Reading a nanobody's grip on an ArsR-family regulator, one variant at a time

The target is a transcriptional regulator of the ArsR family from Halobacteria; the chain used here may be one domain of the full protein. Proteins of this family typically bind DNA and control transcription. The binder is a nanobody, a single antibody domain that reaches its target mainly through three loops, CDR1, CDR2 and CDR3, carried on a framework. Residues in both proteins are numbered sequentially along the chains shown.

Target: MNGRQSKRADEPTPRDHGHDGQPELADISTETVCDLLGDRYARRLLTLLVERPRTGRELIEETDMSRPTVYRRLGRLRTSGLVRTETELDTDGHHRNRFYATVNGCDFAVGDTGIETRVRPSDDDRSGRGGSITSGHDE

Starting nanobody: QVQLVESGGGLVQPGGRLRLSCAASGFTFSDAIMQWYRQSPGTERELVAAIDLDGTSTDYGDSVKGRFTISRDNAKTTVYLEMNSLKPEDTATYYCSALEGLLRYWGRGTQVTVSS

Co-folded model of the target and the binder:
């Protein structure tokens, strides 16, 4: 969102509130990114999810974090937009969640107005729902 | 096509109560973070409340904490904002928002006016 130019005076154009049902990329504040990446547990979870998607059980097993710790951090990551969740059926027909990182990197810049951050969305998260017809060999 | 339709706004006296609703369609509601934002003229849109996928985790802006309650009904694909002890400072257009990964959707908003 910091890249948005306000050079247009404004109005007569339609309001830029997404009224036509088109999504916008979430603006993740620098404070939020810094808080999450400064949390060692959130950072560890995000690192694993950037490598590949994982279930909650896999995250608990691979990190030795308690279940409440894992889910509390996943919630913060999800609310920020850095993680998304897909509900799926396991082989027993029970629902379970699989967690995905929405980014593959983050850039930091220190300048005249303080620290600015930019996340780099992963290819899947511009249009990742339902998969892409052209993604036949990305697995 | 994603739609978020807010309702329940109106004029209320200070100390009053309102309940906002947001009916959602066009996406997998249970996989999205649902949020309420508000905006007064001349100000930036601010986060009021957020609720995780299954409703077990919520967050609130400092100025509304203890007075507002967000909830969701995934079967009805609807998110709610219960607003108690309303103050003139709560006067704003309230917007429903859905966050699915990095994609954010907005509703059209509903006006809440708190006035004597």
């Amino acid at each position: 969102m910091n890249g948005r130019q306000s050079k247009r005076a404004d109005e007569p154009t339609p309001r830029d509130h997404g009224h036509d049902g088109q999504p916008e990329l979430a603006d993740i504040s620098t404070e939020t990114v810094c808080d999450l990446l400064g949390d060692r547990y959130a950072r560890r979870l995000l690192t694993l999810l950037v490598e590949r998607p994982r279930t909650g059980r896999e995250l608990i097993e691979e990190t030795d974090m308690s279940r409440p710790t894992v889910y509390r951090r996943l919630g913060r990551l999800r609310t920020s937009g850095l993680v998304r969740t897909e509900t799926e059926l396991d082989t027993d027909g029970h629902h379970r969640n699989r967690f995905y990182a929405t980014v593959n990197g983050c850039d930091f810049a220190v300048g005249d107005t303080g620290i600015e951050t930019r996340v780099r969305p992963s290819d899947d998260d511009r249009s990742g729902r339902g998969g892409s017809i052209t993604s036949g060999h990305d697995e | 096509q994603v739609q978020l339709v807010e309702s329940g706004g109106g004029l209320v006296q200070p100390g009053g109560r309102l309940r906002l609703s947001c009916a959602a369609s066009g996406f997998t509601f249970s996989d999205a973070i649902m949020q309420w934002y508000r905006q007064s003229p001349g100000t930036e849109r601010e986060l009021v409340a957020a609720i995780d996928l299954d409703g077990t985790s919520t967050d609130y802006g400092d100025s509304v904490k203890g007075r507002f309650t967000i909830s969701r009904d995934n079967a009805k694909t609807t998110v709610y904002l219960e607003m108690n002890s309303l103050k003139p400072e709560d006067t704003a257009t309230y917007y429903c928002s859905a966050l699915e990964g990095l994609l954010r959707y907005w509703g059209r908003g509903t006006q809440v006016t708190v006035s004597s």

All structures and binding effects described here are computed by a model; none is measured.

In the starting model, CDR3 does much of the work. The binder's Leu102 sits among the target's Ile28, Gly81, Thr102 and Pro121, and its backbone hydrogen-bonds with that of Ala26. Leu103 and Tyr105 rest against Pro23, Glu100 forms a salt bridge with Arg129, and the backbones of Arg104 and Glu24 hydrogen-bond. In CDR2, Asp52 forms a salt bridge with the target's Arg78, while Leu53 covers Arg78 and Thr85. In CDR1, Ile33 lies against Arg78 and Thr79, and Asp31 hydrogen-bonds to Thr87. From the framework, Arg45 and Trp106 both meet His17, and Trp106 also hydrogen-bonds to Glu24.

Each variant below is compared with the parent, the best design so far. Its changes are kept only if it is predicted to do better, and it then becomes the parent.

What happens if CDR2 takes p.Leu53Asp while CDR3 takes p.Tyr105Asn?

Prediction: the pair is strongly damaging, and the parent stays. In the parent, Leu53 covers the target's Arg78 and Thr85, and Tyr105 rests against Pro23. The model cannot place the variant reliably, so no new contacts can be read. Both changes replace a large side chain with a smaller, more polar one, which probably suits these contact surfaces less well. The two effects cannot be separated.

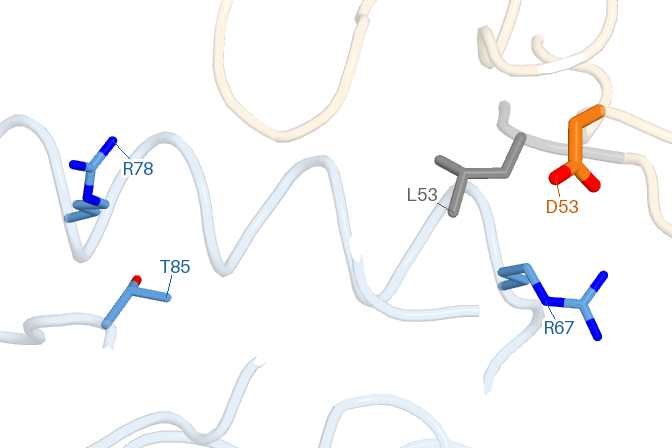
Close-up of p.Leu53Asp, with the old side chain in gray, the new one in orange and the target's Arg67, Arg78 and Thr85 in blue. The close-ups each come from a single predicted structure, whose polar contacts are dashed; only those that persist from model to model count as bonds in the text.

Can CDR3 accept p.Leu99Ile together with p.Gly101Met?

Prediction: no, the modelled interaction gets far weaker, and the parent is unchanged. Leu99 has only light contact with the target's Ala26, Arg78, Thr79 and Gly81, and Gly101 only brushes Gly81, Arg84 and Thr102. The variant has no dependable modelled position. Methionine brings bulk where glycine has no side chain, so crowding is a possible reason, though either change could be responsible.

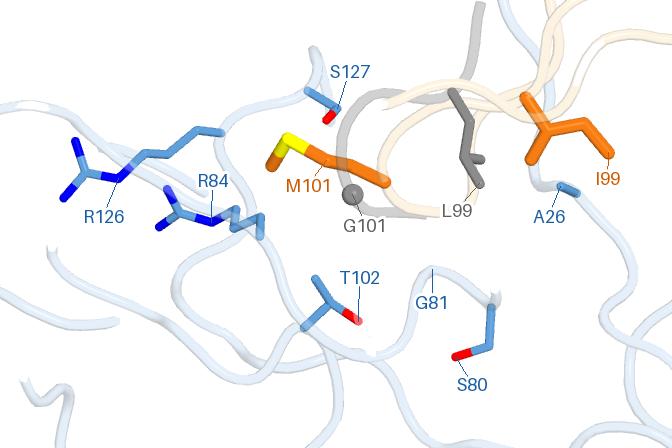
Close-up of p.Gly101Met and p.Leu99Ile near the target's Ala26, Ser80, Gly81, Arg84, Thr102, Arg126 and Ser127.

How does CDR3 fare with p.Leu99Phe and p.Leu103Asn?

Prediction: this variant is also strongly damaging, so the parent remains. Leu99 makes only slight contacts, but Leu103 rests against the target's Pro23. Asparagine is polar and would be expected to suit that nonpolar neighbour less well than leucine. With the variant's placement uncertain, that remains an inference, and the share due to phenylalanine is unknown.

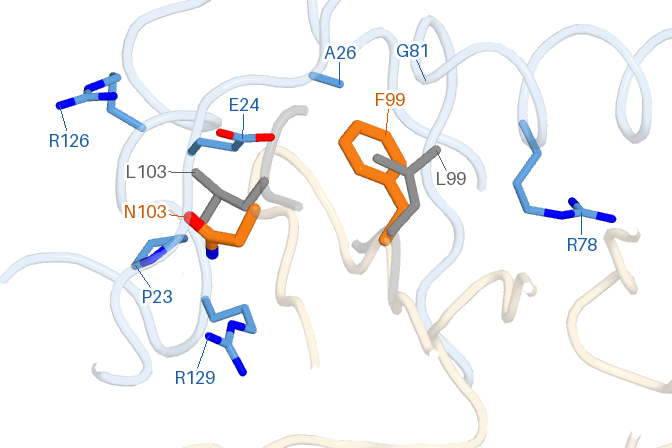
Close-up of p.Leu99Phe and p.Leu103Asn, the variant laid onto the earlier design's pose, with the target's Pro23, Glu24, Ala26, Arg78, Gly81, Arg126 and Arg129.

What if the neighbouring CDR3 residues change as p.Leu99Arg and p.Glu100Met?

Prediction: the pair is advantageous, and this variant becomes the parent, carrying both changes forward. Leu99 had only light contacts; Arg99 lies against the target's Ala26, and its side chain hydrogen-bonds to the backbone of Ser80. Glu100 gives up its salt bridge with Arg129, and Met100 merely grazes Ile133. The binder also shifts on the target. Arginine's polar side chain can make a hydrogen bond that leucine's cannot, which may outweigh the lost salt bridge, but the changes are not tested apart.

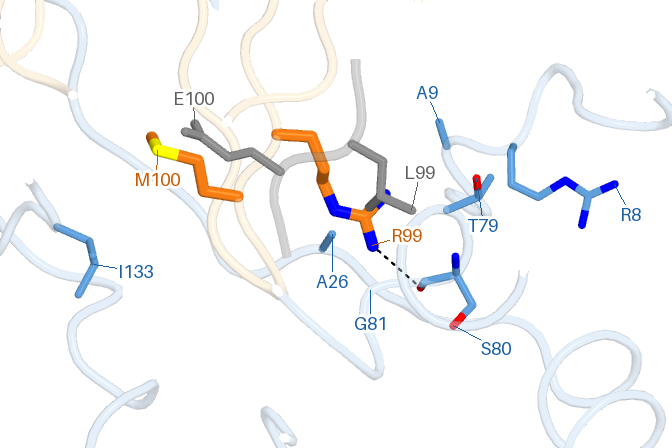
Close-up of p.Leu99Arg and p.Glu100Met with the target's Arg8, Ala9, Ala26, Thr79, Ser80, Gly81 and Ile133.

Would p.Thr28Met in CDR1 and p.Gly101Trp in CDR3 help the new parent?

Prediction: they are strongly damaging together, and neither is kept. Thr28 only skims the target's Thr134, while Gly101 lies lightly against Gly81, Val83, Arg84 and Thr102. The variant cannot be positioned with confidence. Tryptophan is the bulkiest residue and glycine the smallest, so a clash at 101 is plausible, but the contribution of Met28 is unresolved.

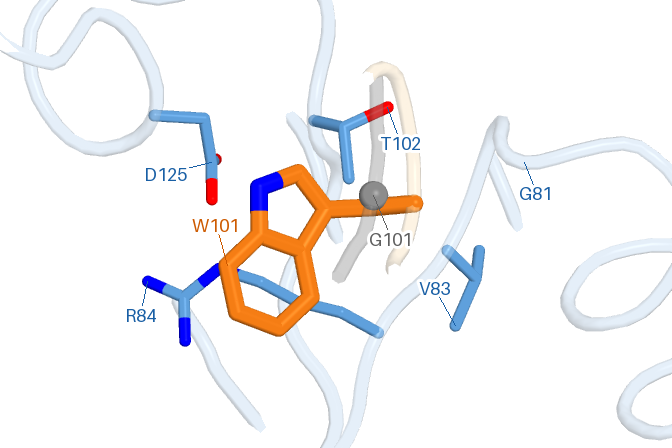
Close-up of p.Gly101Trp with the target's Gly81, Val83, Arg84, Thr102 and Asp125.

Can the negative charge in CDR2 move over by one residue, through p.Asp52Asn and p.Leu53Glu?

Prediction: the modelled interaction gets far weaker, and the parent holds. Asp52 loses its salt bridge with the target's Arg78, leaving Asn52 with only a slight contact there. Glu53 forms a salt bridge with the same arginine, but Leu53's contact with Thr85 disappears and the binder shifts. A salt bridge to Arg78 is evidently not enough by itself; losing leucine's nonpolar surface may be part of the cost.

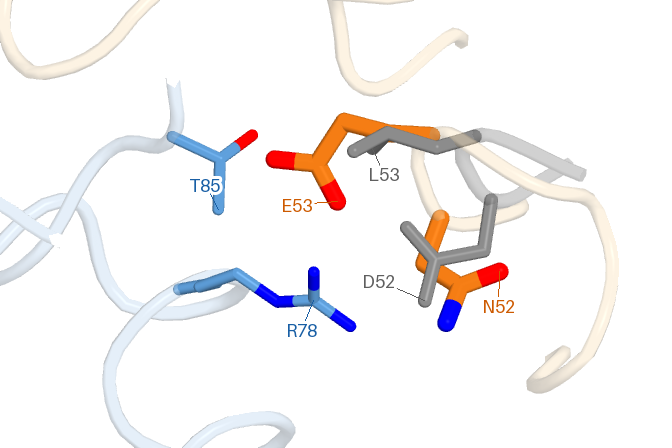
Close-up of p.Leu53Glu and p.Asp52Asn with the target's Arg78 and Thr85.

What follows from p.Phe27Gly in CDR1 and p.Leu102Ile in CDR3?

Prediction: the variant is damaging, though less severely than the one before it, and the parent stays. Phe27 lightly touches the target's Ile133 and Thr134; Gly27 keeps no steady contact. Ile102 retains the backbone bond with Ala26 and most of leucine's neighbours, losing Gly81 and gaining Leu25. Nearby, Asp31 exchanges its hydrogen bonds to Thr87 for a salt bridge with Arg78, and Ile33 leaves Arg78. Removing a large aromatic side chain may contribute, but the pair does not show which change matters more.

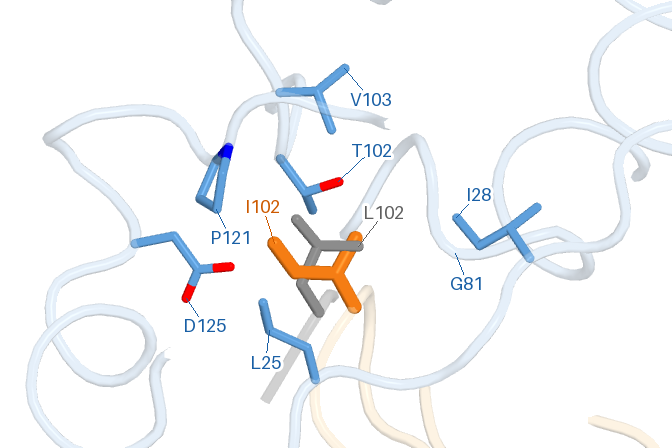
Close-up of p.Leu102Ile with the target's Leu25, Ile28, Gly81, Thr102, Val103, Pro121 and Asp125.

Does CDR1 gain from two aromatic residues, p.Gly26Phe and p.Thr28Tyr?

Prediction: no, the pair is strongly damaging and is dropped. Phe26 touches the target's Thr134 as slightly as Gly26 did. Tyr28 does find new contacts, with Glu86 and Arg129, but the binder shifts, Asp31 loses its hydrogen bonds to Thr87 and Ile33 leaves Arg78. The added bulk may displace the loop from these better contacts.

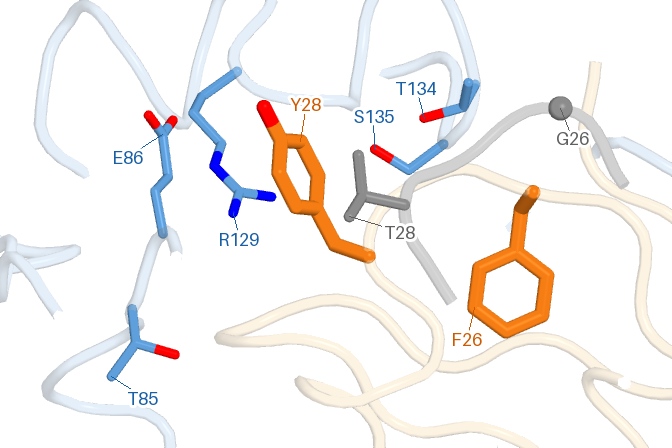
Close-up of p.Thr28Tyr and p.Gly26Phe with the target's Thr85, Glu86, Arg129, Thr134 and Ser135.

What do p.Asp31Ser in CDR1 and p.Asp59Leu in CDR2 do?

Prediction: this variant is damaging, and the parent is retained. Asp31 lies against the target's Glu86 and hydrogen-bonds to both the backbone and side chain of Thr87. Ser31 bonds only to the backbones of Thr85 and Thr87. Leu59 gains just a glancing contact with Gln5 where Asp59 had none, and Trp106 moves off Glu24. Serine's smaller side chain offers less contact surface, a likely but unisolated factor.

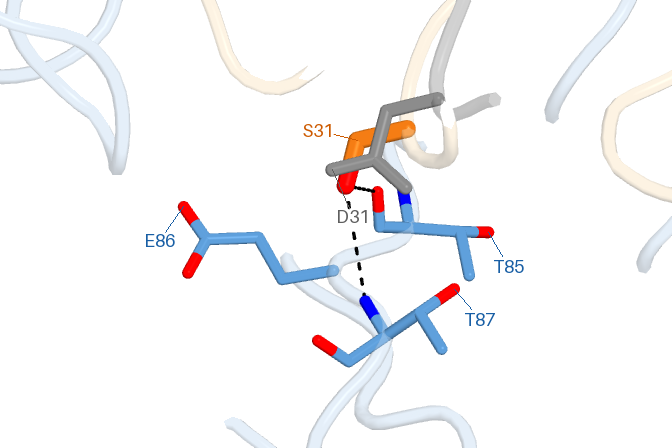
Close-up of p.Asp31Ser with the target's Thr85, Glu86 and Thr87.

What about p.Asp59Asn in CDR2 with p.Arg104Lys in CDR3?

Prediction: the modelled interaction gets stronger, and both changes pass into a new parent. Neither Asp59 nor Asn59 holds a steady contact. Arg104 forms a salt bridge with the target's Glu11 that Lys104 lacks, although the backbone bond with Glu24 survives. Elsewhere, Thr28 now rests against Ser132. These contacts do not clearly explain the gain, and neither change can be credited alone.

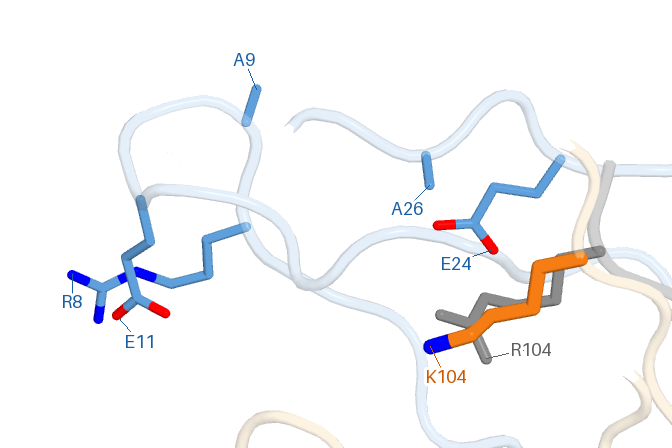
Close-up of p.Arg104Lys with the target's Arg8, Ala9, Glu11, Glu24 and Ala26.

Can this parent take p.Gly26Leu in CDR1 and p.Leu102Pro in CDR3?

Prediction: the pair is strongly damaging, and the parent keeps both original residues. Gly26 now hydrogen-bonds through its backbone to both the backbone and side chain of the target's Thr134. Leu102 sits among Leu25, Ile28, Gly81, Thr102 and Pro121, with its backbone bonded to Ala26. No trustworthy placement emerges for the variant. Proline is smaller than leucine and may fill the Leu102 site poorly, but Leu26 could equally be at fault.

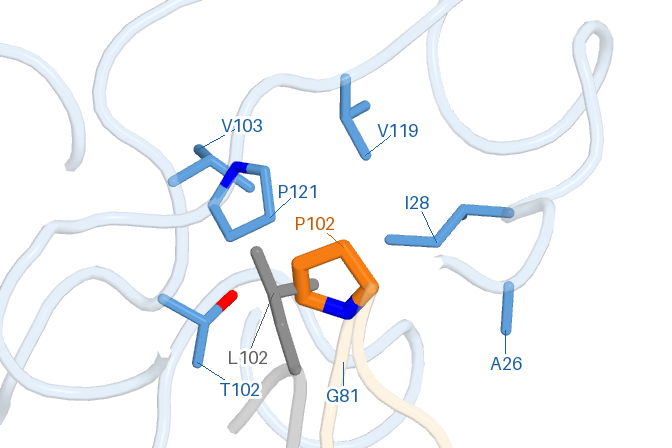
Close-up of p.Leu102Pro with the target's Ala26, Ile28, Gly81, Thr102, Val103, Val119 and Pro121.

How do p.Asp31Asn in CDR1 and p.Arg99Ile in CDR3 behave together?

Prediction: they are strongly damaging, so Asp31 and Arg99 stay. Asp31 contacts the target's Glu86 and Ser132 and hydrogen-bonds to Thr87 and Ser132; Asn31 keeps only a bond to the backbone of Thr85. Arg99's side chain bonds to the backbones of Thr79 and Ser80, whereas Ile99 just grazes Ala26. Thr28 also loses Ser132. Isoleucine's nonpolar side chain cannot replace arginine's hydrogen bonds, a probable part of the loss.

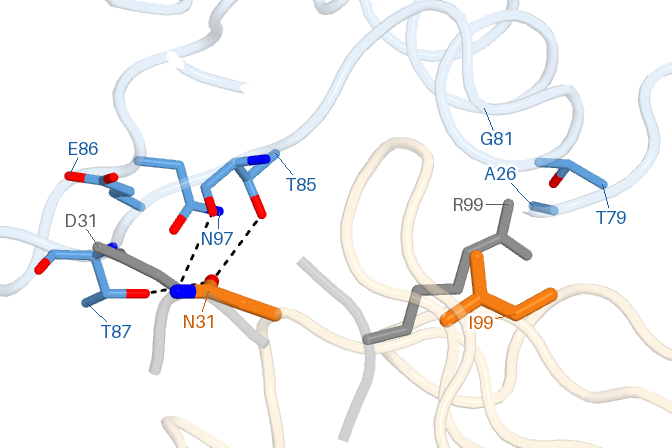
Close-up of p.Asp31Asn and p.Arg99Ile with the target's Ala26, Thr79, Gly81, Thr85, Glu86, Thr87 and Asn97.

Are p.Ile33Val in CDR1 and p.Leu53Pro in CDR2 acceptable?

Prediction: together they are strongly damaging, and the parent stands. Val33 still meets the target's Arg78 and adds Thr79, but Pro53 keeps Arg78 and loses Thr85. Arg99 and Lys104 pick up contacts with Gly81 and Ala26, while Thr28 loses its backbone bond with Ser132 and Leu102 leaves Gly81. The smaller side chain at 53 may cover less of the target, but the mixed contacts hardly account for so large a drop.

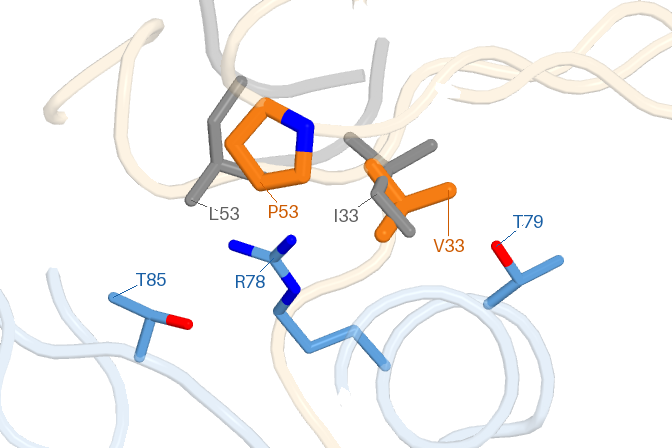
Close-up of p.Ile33Val and p.Leu53Pro with the target's Arg78, Thr79 and Thr85.

Could p.Phe27Ile and p.Ile33Glu improve CDR1?

Prediction: the modelled interaction gets far weaker, and neither change is kept. Phe27 lies against the target's Ile133, but Ile27 has no steady contact. Glu33 gives up Ile33's contact with Arg78 and forms salt bridges with Arg4 and Arg8. Asp31 turns to Arg78, leaving Glu86, and Thr28 loses Ser132. The new charge pairs are real gains in the model, yet they accompany a shift that costs established contacts.

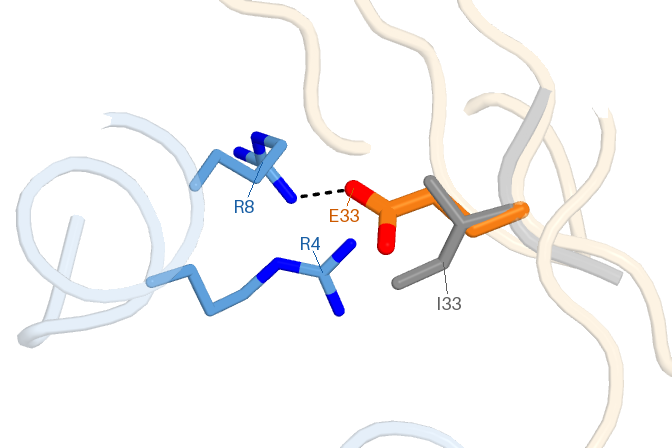
Close-up of p.Ile33Glu with the target's Arg4 and Arg8, the old binder laid onto the new pose.

What becomes of the interface with p.Asp52Asn in CDR2 and p.Leu102Trp in CDR3?

Prediction: the variant is strongly damaging, and the parent is unchanged. Asp52 provides the salt bridge with the target's Arg78, and Leu102 occupies the site formed by Leu25, Ile28, Gly81, Thr102 and Pro121. The variant's own position is too uncertain to interpret. Asparagine lacks the charge needed for that salt bridge, and tryptophan may be too large for leucine's place; either or both could matter.

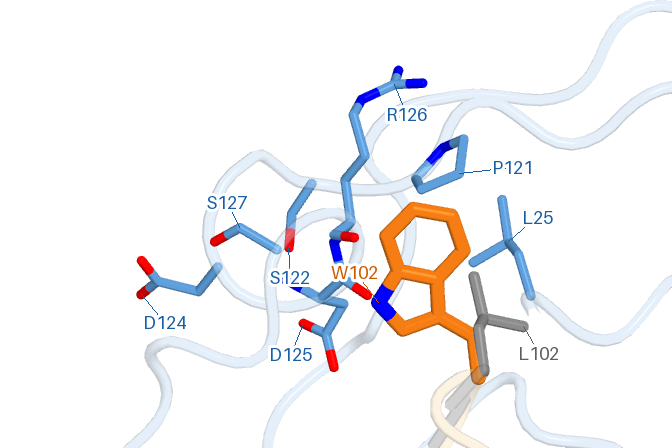
Close-up of p.Leu102Trp, the variant laid onto the earlier design's pose, with the target's Leu25, Pro121, Ser122, Asp124, Asp125, Arg126 and Ser127.

And if CDR3 takes p.Arg99Thr and p.Tyr105Met?

Prediction: the pair is strongly damaging, and Arg99 and Tyr105 remain. Thr99 has no steady contact, losing Arg99's bonds to the backbones of Thr79 and Ser80. Met105 still meets the target's Pro23 but not Gly21, Gln22 or Ile133. Thr28 and Asp31 also lose their contacts with Ser132. Threonine's shorter side chain probably cannot reach as arginine does, though the share due to Met105 stays open.

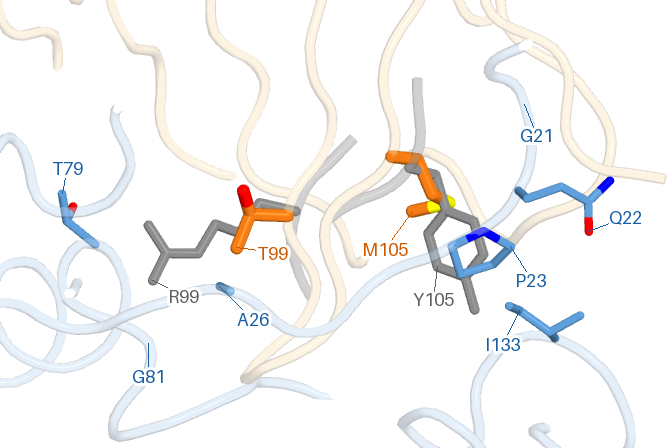
Close-up of p.Tyr105Met and p.Arg99Thr with the target's Gly21, Gln22, Pro23, Ala26, Thr79, Gly81 and Ile133.

The best design overall is therefore the parent carrying p.Leu99Arg, p.Glu100Met, p.Asp59Asn and p.Arg104Lys. Its predicted improvement over the starting nanobody is large, and the model places its interface with confidence.

Final nanobody: QVQLVESGGGLVQPGGRLRLSCAASGFTFSDAIMQWYRQSPGTERELVAAIDLDGTSTNYGDSVKGRFTISRDNAKTTVYLEMNSLKPEDTATYYCSARMGLLKYWGRGTQVTVSS

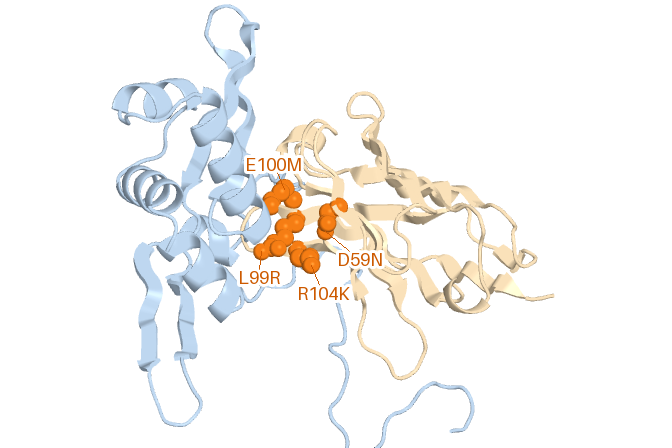
The whole final complex, with the target in pale blue, the binder in pale orange and the side chains that differ from the start as orange spheres.

What does this target want from a binder? The predictions favor a nonpolar centre in CDR3, with Leu102 among Leu25, Ile28, Gly81, Thr102 and Pro121; isoleucine, proline and tryptophan all appear in weaker variants there. Beside it, a long, polar arginine at 99 is favored for reaching the backbones of Thr79 and Ser80, whereas variants with isoleucine, phenylalanine or threonine do worse. Leu103 and the aromatic Tyr105 suit the area around Pro23, and Gly101 is best left small.

Around the target's Arg78, the predictions favor an acid at 52 beside nonpolar residues at 53 and 33. Acids or proline at 53, and glutamate at 33, all occur in much weaker variants. In CDR1, Asp31 is favored for its bonds to Thr87 and Ser132, Phe27 for its contact with Ile133, and Gly26 and Thr28 for their backbone bonds to Thr134 and Ser132; bulky replacements at 26 and 28 are best avoided.

Some doubt remains throughout, because every variant pairs two changes. Met100, Asn59 and Lys104 belong to the best design, but their separate value is unknown, and new contacts alone do not guarantee a better prediction: several variants gain a salt bridge or aromatic contact and still lose overall.